# A minibinder against an AsnC family transcriptional regulator

The target's only tryptophan lay in the binding site, on a helical stretch that mixed valines with polar and charged residues. The target was an AsnC family transcriptional regulator from the Parcubacteria group, possibly a single domain of it, and the binder was a three-helix protein of 68 residues. All structures and binding outcomes described here were computed, and none was measured.

Target sequence: MRQFLKVPQRIHNAVILMTDLAEHGRDGILVSLNEVAERNGLSRGFLEKIAVLLKEAGLIEARRGASGGYVLSRSAKHITISDIVTAVEGPMAFIDCLGGGSCNMSSKCSTRQVWANVQKRVEESMTEMTLADVLGRSSDL

Starting binder: GSEEYEELLRAALEHAREMLRNGDSLVSVRFYFLLMFHAVRKASEGDPEVQEAAREIRREFDELLAAQ

Structure prediction before any mutation:
């Protein structure tokens, strides 16, 4: 049975990009968008658009060098999911997409109320959840 | 009530198992599970029965991923 929480693809792919940089960009090793695309089966063009937004938000840095590439601007434990969402979708738009005005389990009143309560907490979850949590590097969650 | 929150926690764990069976990456599995898990915990903070179930489900999730 599938979850009813729907995360826009742009957000999901941004998280994939950020985690790939965190895992493969250690110790001064730069990660190219081609490498991210190949490892994760993603479009290079889509990643380029996401990278611009992440860079403008100060979450990643472009570096010059023999091969060029990207690194995280700070430790994965200091980057929240909310930081990433705000960078790629802005502070307002994604809330409606995640909760969309209706619960598709609306056939039961008590189930609808529980789902509505959970949806209200999704934003809090994003502000407390870090990239390190998604990488499995933290036990706080 | 409590039962519905606990059902959501179990559904999140079952969804994580399904994603792993389908070959989804550990990053994607953690992202979706933790997002739902944390939201359910916050929505049910005043319910100690749900909080205990959440701790149990979290242990099961951690074991599931450790076995990968």
């Amino acid at each position: 049975m599938r979850q009813f929480l729907k995360v826009p693809q742009r957000i999901h792919n941004a998280v994939i990009l950020m985690t790939d940089l965190a895992e493969h960009g250690r110790d001064g090793i730069l990660v190219s968008l081609n490498e991210v695309a190949e490892r994760n089966g993603l479009s290079r063009g889509f990643l380029e658009k996401i990278a611009v937004l992440l860079k403008e938000a100060g979450l990643i840095e472009a570096r010059r060098g023999a091969s060029g590439g990207y690194v995280l601007s700070r430790s994965a434990k200091h980057i929240t999911i909310s930081d990433i969402v705000t960078a790629v979708e802005g502070p307002m738009a994604f809330i409606d997409c995640l909760g969309g005005g209706s619960c598709n389990m609306s056939s039961k009143c008590s189930t609808r109320q529980v789902w509505a309560n959970v949806q209200k907490r999704v934003e809090e979850s994003m502000t407390e959840m870090t990239l390190a949590d998604v990488l499995g590097r933290s036990s706080d969650l | 009530g409590s039962e519905e929150y606990e059902e959501l926690l179990r559904a999140a764990l079952e969804h994580a198992r399904e994603m792993l069976r389908n070959g989804d990456s550990l990053v994607s599995v953690r992202f979706y599970f933790l997002l739902m898990f944390h939201a359910v915990r916050k929505a049910s903070e005043g319910d100690p029965e749900v909080q205990e179930a959440a701790r149990e489900i979290r242990r099961e999730f951690d074991e599931l991923l450790a076995a990968q």

Most starting contacts came from the binder's second helix, with others from the first and third. Each mutant of the binder was compared with the parent sequence, meaning the best design up to that point.

## The second helix and its neighbor

The first mutant changed alanine 43 to valine, where the alanine had rested against target Asn117 and Val118. The result was a predicted loss. Valine kept Asn117 but traded Val118 for Arg121, suggesting that a branched side chain could not sit as closely against the target helix.

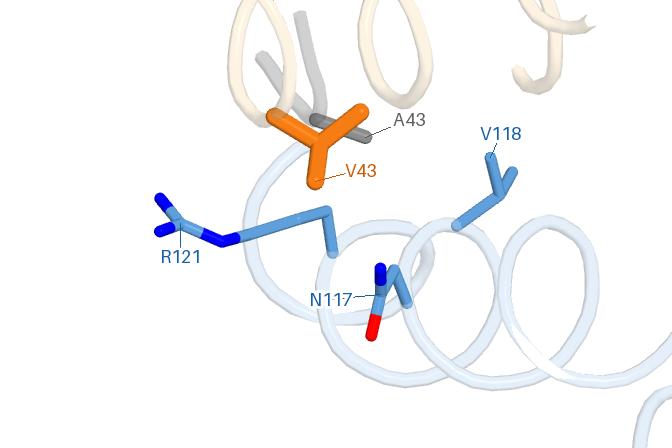
Alanine 43 to valine beside target Asn117, Val118 and Arg121, with the old side chain in gray, the new one in orange and target residues in blue. In every panel, a dashed line is a polar contact in that particular model; the text goes by what most predictions agree on, which may be fewer bonds.

Leucine 35 to lysine replaced a residue that touched target Leu5, Met126 and Met129 and made a backbone hydrogen bond to Ser125. A large predicted loss followed. Lysine retained the bond and Met126, but left Leu5 and Met129 for Val7. Placing a charge among these nonpolar side chains was probably costly.

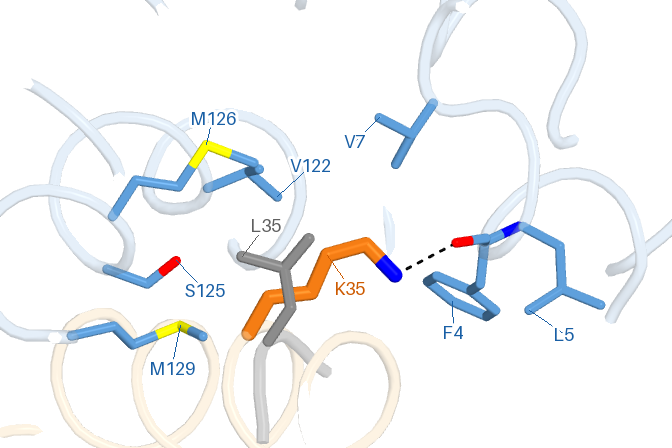
Leucine 35 to lysine among target Leu5, Val7, Ser125, Met126 and Met129.

Phenylalanine 31 to leucine removed a ring that lay against target Val7, Val15 and Val134. This gave a predicted gain, and the mutant became the parent sequence. Leucine touched Val15 and Ile81, while binder Leu8, His15 and Ser25 picked up target Phe4, Gln3 and Ile16, respectively. The smaller side chain may have suited this aliphatic pocket and let the binder settle differently.

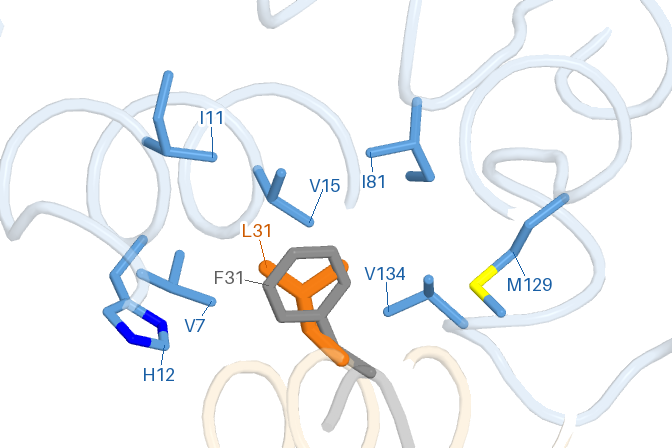
Phenylalanine 31 to leucine near target Val7, Val15, Ile81 and Val134.

In the first helix, leucine 8 to isoleucine altered the contact with target Phe4, Trp115 and Val118. Predicted binding was essentially unchanged, and the parent sequence was kept. Isoleucine held only Trp115, and binder Glu4 lost its hydrogen bond to target Ser110, so those missing contacts apparently mattered little here.

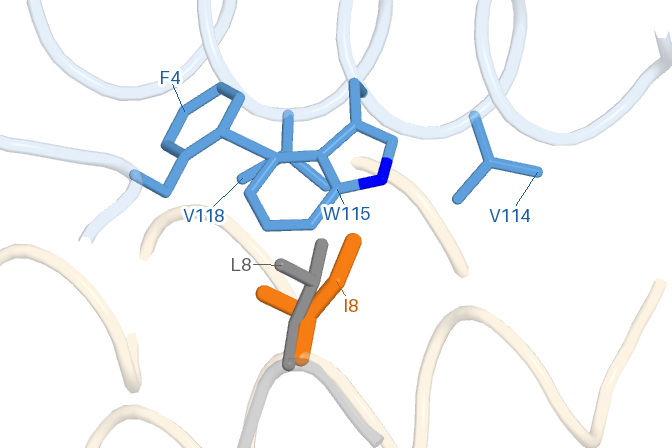
Leucine 8 to isoleucine beside target Phe4, Trp115 and Val118.

Tyrosine 32 to phenylalanine took the hydroxyl from a residue that now touched target Leu5. The predicted loss was large. The ring contacted Phe4 instead, and binder His15 lost its hydrogen bond to target Gln3. A rearrangement around the target's N-terminal segment may have contributed, although the contacts did not explain the size of the effect.

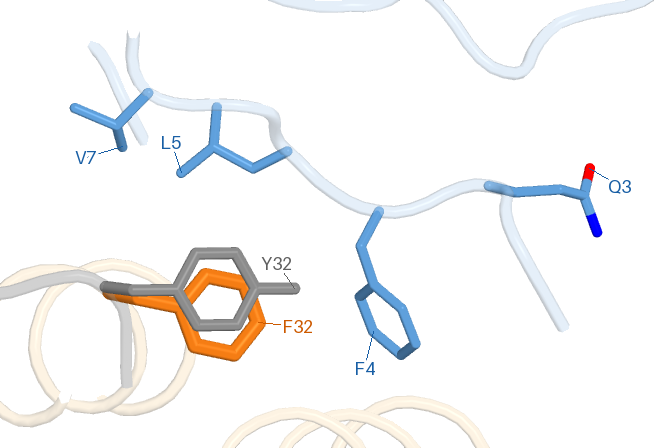
Tyrosine 32 to phenylalanine near target Gln3, Phe4, Leu5 and Val7.

The next mutant combined serine 28 to glutamate, arginine 30 to leucine, tyrosine 32 to methionine and leucine 34 to methionine. On the target, the serine had hydrogen-bonded to His12 and the arginine to the Val134 backbone, while the tyrosine touched Leu5 and the leucine Met129. Together they produced a large predicted loss. Binder Glu28 and Met34 kept those partners, but Leu30 and Met32 only grazed theirs. The missing backbone bond was one possible cause among several.

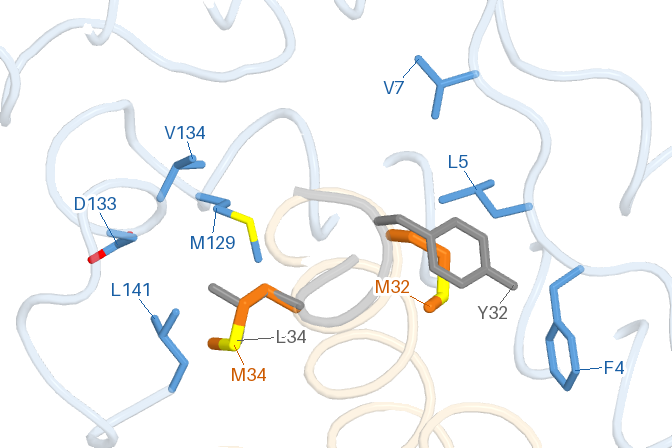
Leucine 34 to methionine and tyrosine 32 to methionine near target Leu5, Val7, Met129 and Val134.

## Along the target helix bearing Trp115

Alanine 39 to tyrosine enlarged a residue that sat against target Arg121 and Val122, with a backbone hydrogen bond to Ser125. The mutant showed a large predicted loss. The ring left Val122 and reached Phe4 and Val118, while binder Glu4 and Tyr5 both lost target Val114. Its bulk probably displaced the first helix.

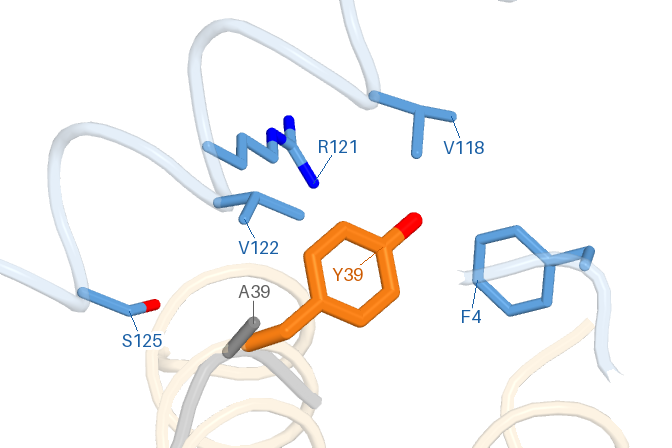
Alanine 39 to tyrosine among target Phe4, Val118, Arg121, Val122 and Ser125.

Glutamate 4 to leucine, leucine 35 to threonine, alanine 39 to threonine and lysine 42 to arginine were made together. The glutamate had hydrogen-bonded to target Ser110 and Thr111, and the lysine had formed salt bridges with Glu124 and Glu128. The leucine and alanine had covered the patch around target Val122, Met126 and Met129. Again there was a large predicted loss. Binder Leu4 made no hydrogen bonds, Thr35 lost target Met126, and Arg42 bridged only to Glu128. Binder Thr39 hydrogen-bonded to Ser125, but may have crowded the site. No single change could be held responsible.

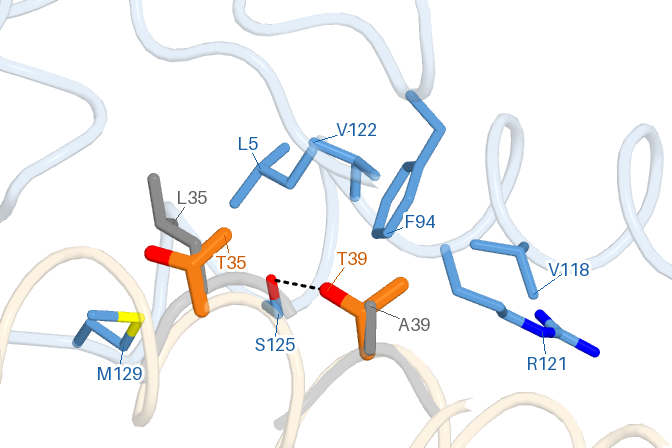
Leucine 35 to threonine and alanine 39 to threonine near target Leu5, Val122, Ser125 and Met129.

Another mutant joined glutamate 4 to leucine with tyrosine 5 to methionine, methionine 19 to glutamine and alanine 43 to histidine. Besides the glutamate's bonds, these affected the tyrosine's contacts with target Val114, Val118 and Asn117, the methionine's faint contact with His12, and the alanine's seat on Asn117 and Val118. The predicted loss was large. Binder Leu4, Met5 and His43 retained only target Val114, Val118 and Asn117, respectively, and Gln19 had no lasting partner. Lost hydrogen bonds and added bulk at position 43 were both plausible causes.

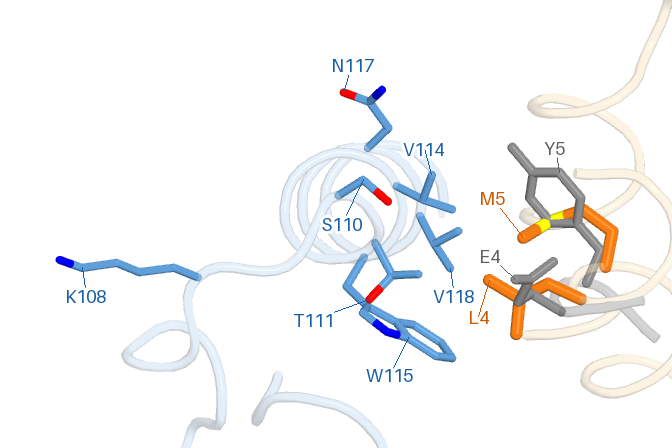
Glutamate 4 to leucine and tyrosine 5 to methionine beside target Ser110, Thr111, Val114, Asn117 and Val118.

Leucine 8 to isoleucine and tyrosine 32 to phenylalanine were then combined with aspartate 24 to glutamate and lysine 42 to leucine. The leucine had touched target Phe4, Trp115 and Val118, the tyrosine Leu5, and the lysine Arg121, Glu124 and Glu128; the aspartate had no regular partner. This set brought a predicted loss. Binder Ile8 met target Val114 and Trp115, Glu24 stayed free, and Leu42 lay along the lysine's partners without salt bridges. Binder Phe32 again moved to target Phe4 and was a likely contributor, given its result alone.

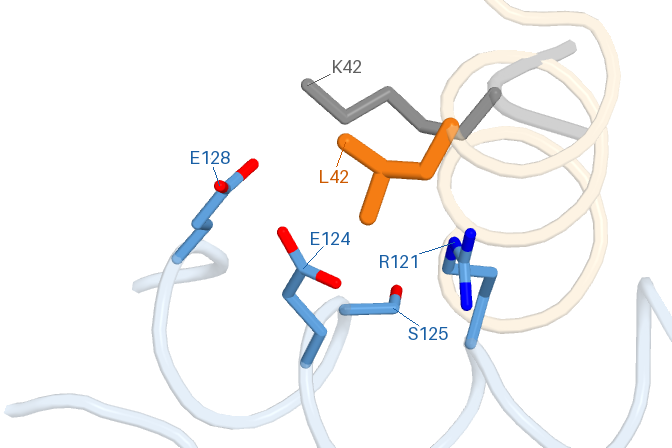
Lysine 42 to leucine beside target Arg121, Glu124, Ser125 and Glu128.

Alanine 43 to tryptophan revisited the contact with target Asn117 and Val118. It caused a large predicted loss. Like valine, tryptophan exchanged Val118 for Arg121, and binder Glu4 and Tyr5 also lost their hydrogen bonds to target Ser110 and Asn117. The greater penalty for the larger side chain was consistent with limited room.

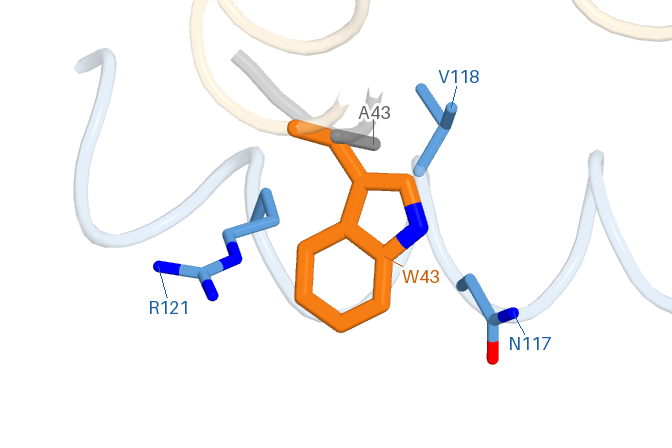
Alanine 43 to tryptophan near target Asn117, Val118 and Arg121.

## The target's C-terminus and the central contacts

In the third helix, arginine 58 to tyrosine replaced a hydrogen-bond donor to the backbone of target Leu141. Neither a gain nor a loss was predicted, and the change was not kept. Tyrosine made no persistent contact, suggesting that the bond to the end of the target chain contributed little.

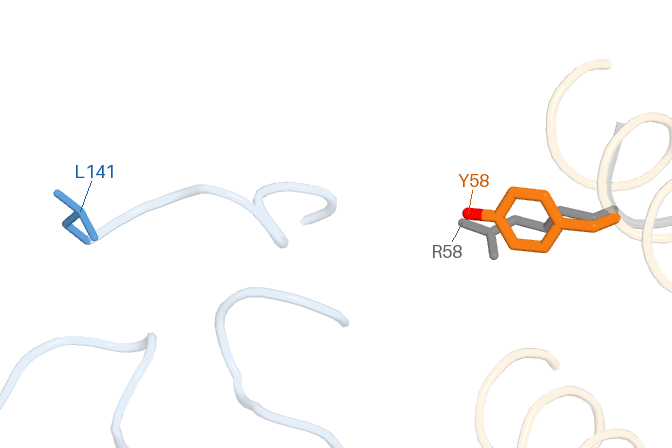
Arginine 58 to tyrosine near target Leu141.

One mutant carried arginine 30 to valine, methionine 36 to glutamate, histidine 38 to tyrosine and lysine 42 to tyrosine. On the target, the arginine had engaged Val134, the methionine Phe4 and Leu5, the histidine Met129 and Leu141, and the lysine Arg121, Glu124 and Glu128. The outcome was a large predicted loss. The binder could not be placed reliably, so its new contacts were unknown. A charge beside Phe4 and Leu5 was a possible, untested explanation.

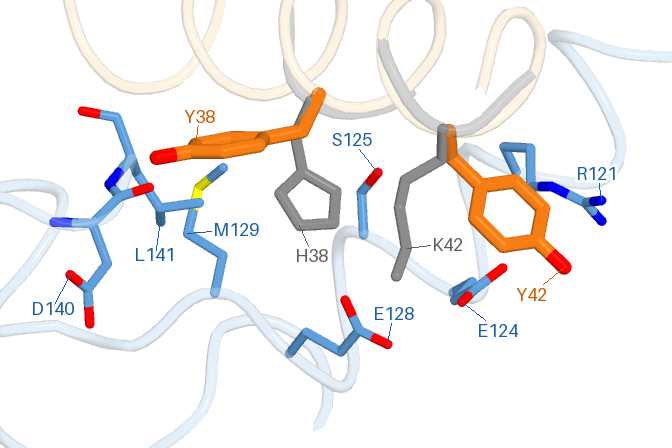
Histidine 38 to tyrosine and lysine 42 to tyrosine, laid onto the earlier design's pose near target Arg121, Glu124, Glu128, Met129 and Leu141.

Glutamate 4 to serine, leucine 35 to phenylalanine, valine 40 to alanine and arginine 58 to alanine came next. In that order, the original residues had contacted target Ser110 and Thr111, the Met126 and Met129 patch, Val118, and Leu141. This mutant also suffered a large predicted loss. Its position on the target was uncertain; crowding at 35 and a gap at 40 may both have played a part.

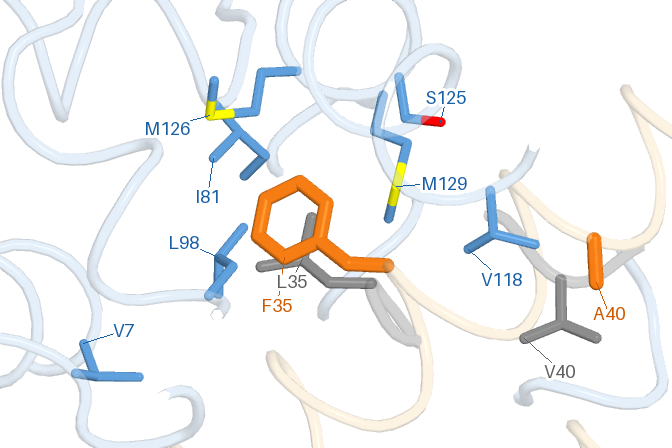
Leucine 35 to phenylalanine and valine 40 to alanine near target Val118, Ser125, Met126 and Met129.

Lysine 42 to aspartate reversed the charge of a residue that touched target Arg121 and paired with Glu124 and Glu128. A predicted loss resulted. Aspartate kept Arg121 but sat close to the like charge of Glu128. That repulsion probably outweighed a new salt bridge between binder Glu45 and target Arg121.

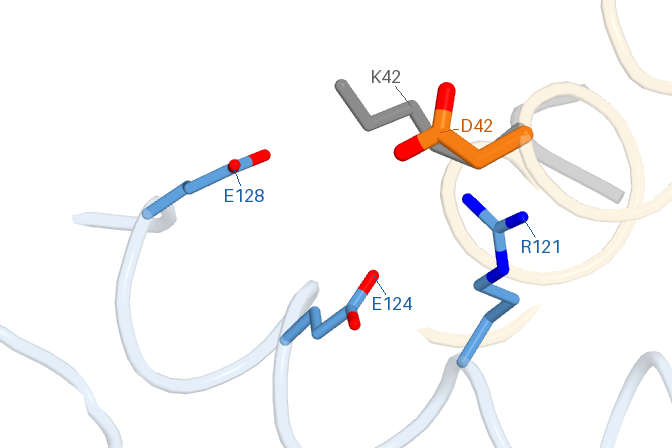
Lysine 42 to aspartate beside target Arg121, Glu124 and Glu128.

Methionine 36 to isoleucine altered the side chain facing target Phe4 and Leu5. Predicted binding stayed about level, and methionine was retained. Isoleucine touched the same residues, so nonpolar character seemed to matter more than exact shape.

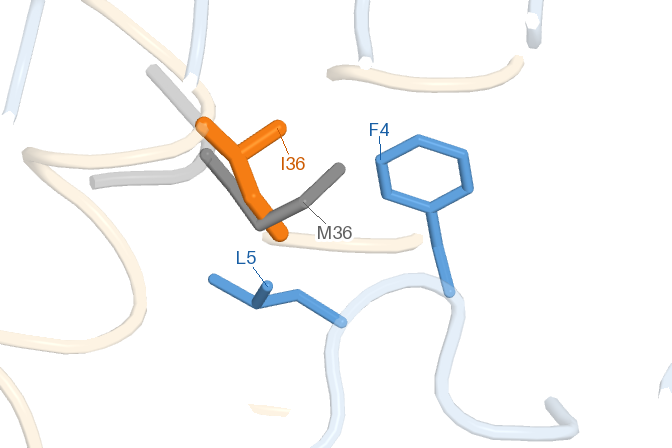
Methionine 36 to isoleucine against target Phe4 and Leu5.

Alanine 39 to glutamine put a long polar side chain where the alanine had met target Arg121, Val122 and Ser125. The predicted loss was large. No dependable arrangement of the complex emerged, which, together with the tyrosine result, pointed to a shortage of space.

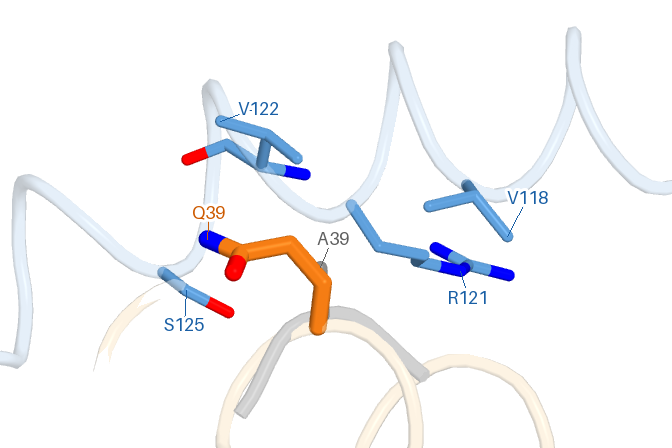
Alanine 39 to glutamine near target Val118, Arg121, Val122 and Ser125.

## The loop and the start of the second helix

Serine 25 to asparagine changed a loop residue that touched target Ile16. It yielded a predicted gain and was carried into the parent sequence. Asparagine kept Ile16 and added a hydrogen bond to target Asn40, probably because its amide reached farther than the serine hydroxyl.

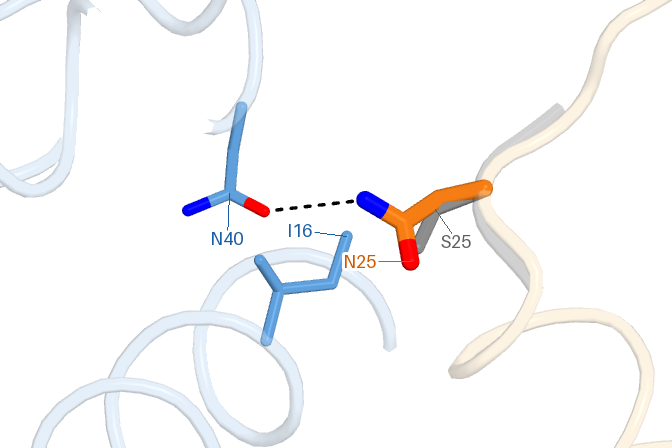
Serine 25 to asparagine beside target Ile16 and Asn40.

Valine 27 to histidine, serine 28 to isoleucine, tyrosine 32 to aspartate and lysine 42 to leucine were introduced together. On the target, the valine had touched Val15, Ile16 and Thr19, the serine had hydrogen-bonded to His12, the tyrosine had met Gln3 and Leu5, and the lysine had lain on Arg121 and paired with Glu128. The combination gave a predicted gain and was kept. Binder His27 hydrogen-bonded to target Glu23 and the Val134 backbone, Ile28 covered His12, Val15 and Ile16, and Asp32 took over the bond to His12. Binder Leu42 rested on target Arg121 and Glu124. The changes at 27, 28 and 32 appeared complementary, but no individual contribution was isolated.

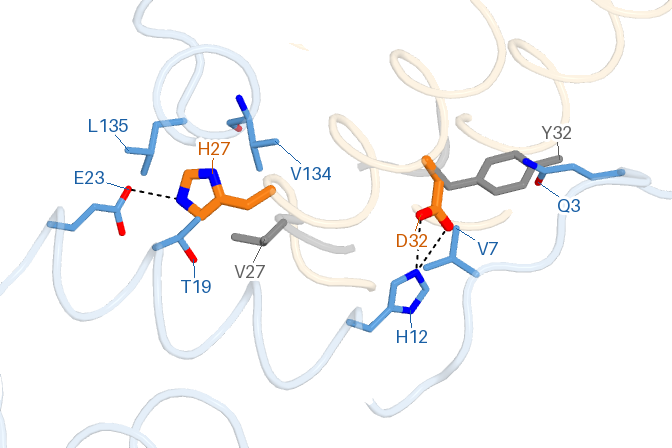
Valine 27 to histidine and tyrosine 32 to aspartate near target His12, Thr19, Glu23, Val134 and Leu135.

## The resulting design

That mutant was the best overall, with a large predicted gain over the start and a confidently modelled interface. It carried Asn25, His27, Ile28, Leu31, Asp32 and Leu42.

Final binder: GSEEYEELLRAALEHAREMLRNGDNLHIVRLDFLLMFHAVRLASEGDPEVQEAAREIRREFDELLAAQ

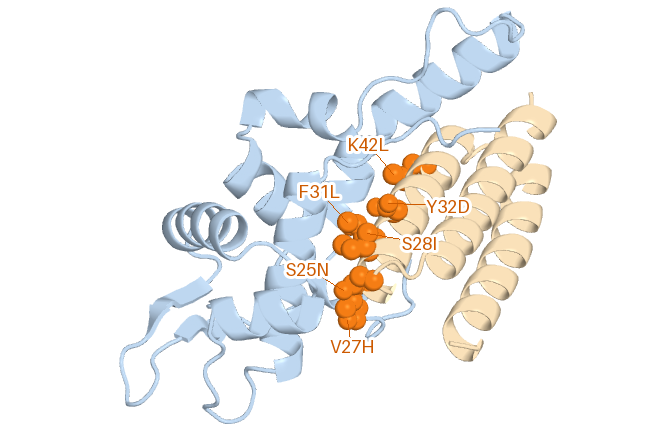
The final complex, with the target in pale blue, the binder in pale orange and the side chains that differ from the start as orange spheres.

## What the target favored in a binder

The predictions favored an aliphatic center on the binder's second helix: Leu31 against target Val15, Ile81 and Val134, Leu35 against Met126 and Met129, and methionine or isoleucine at 36 against Phe4 and Leu5. Alanine was preferred at 39 and 43, facing the target from Asn117 to Val122. On the first helix, leucine or isoleucine at 8 served against target Trp115. Binder Glu4 and Tyr5 supplied hydrogen bonds nearby, though they were only ever replaced alongside other changes.

Around this center, the predictions favored Asn25 reaching target Asn40 and, as a group, His27 bonding to Glu23, Ile28 covering Val15 and Ile16, and Asp32 bonding to His12. Binder position 42 accommodated lysine or, within that group, leucine, and the bond from Arg58 appeared dispensable. The predictions argued against lysine at 35, phenylalanine at 32, a negative charge at 42 beside target Glu128, and side chains larger than alanine at 39 or 43.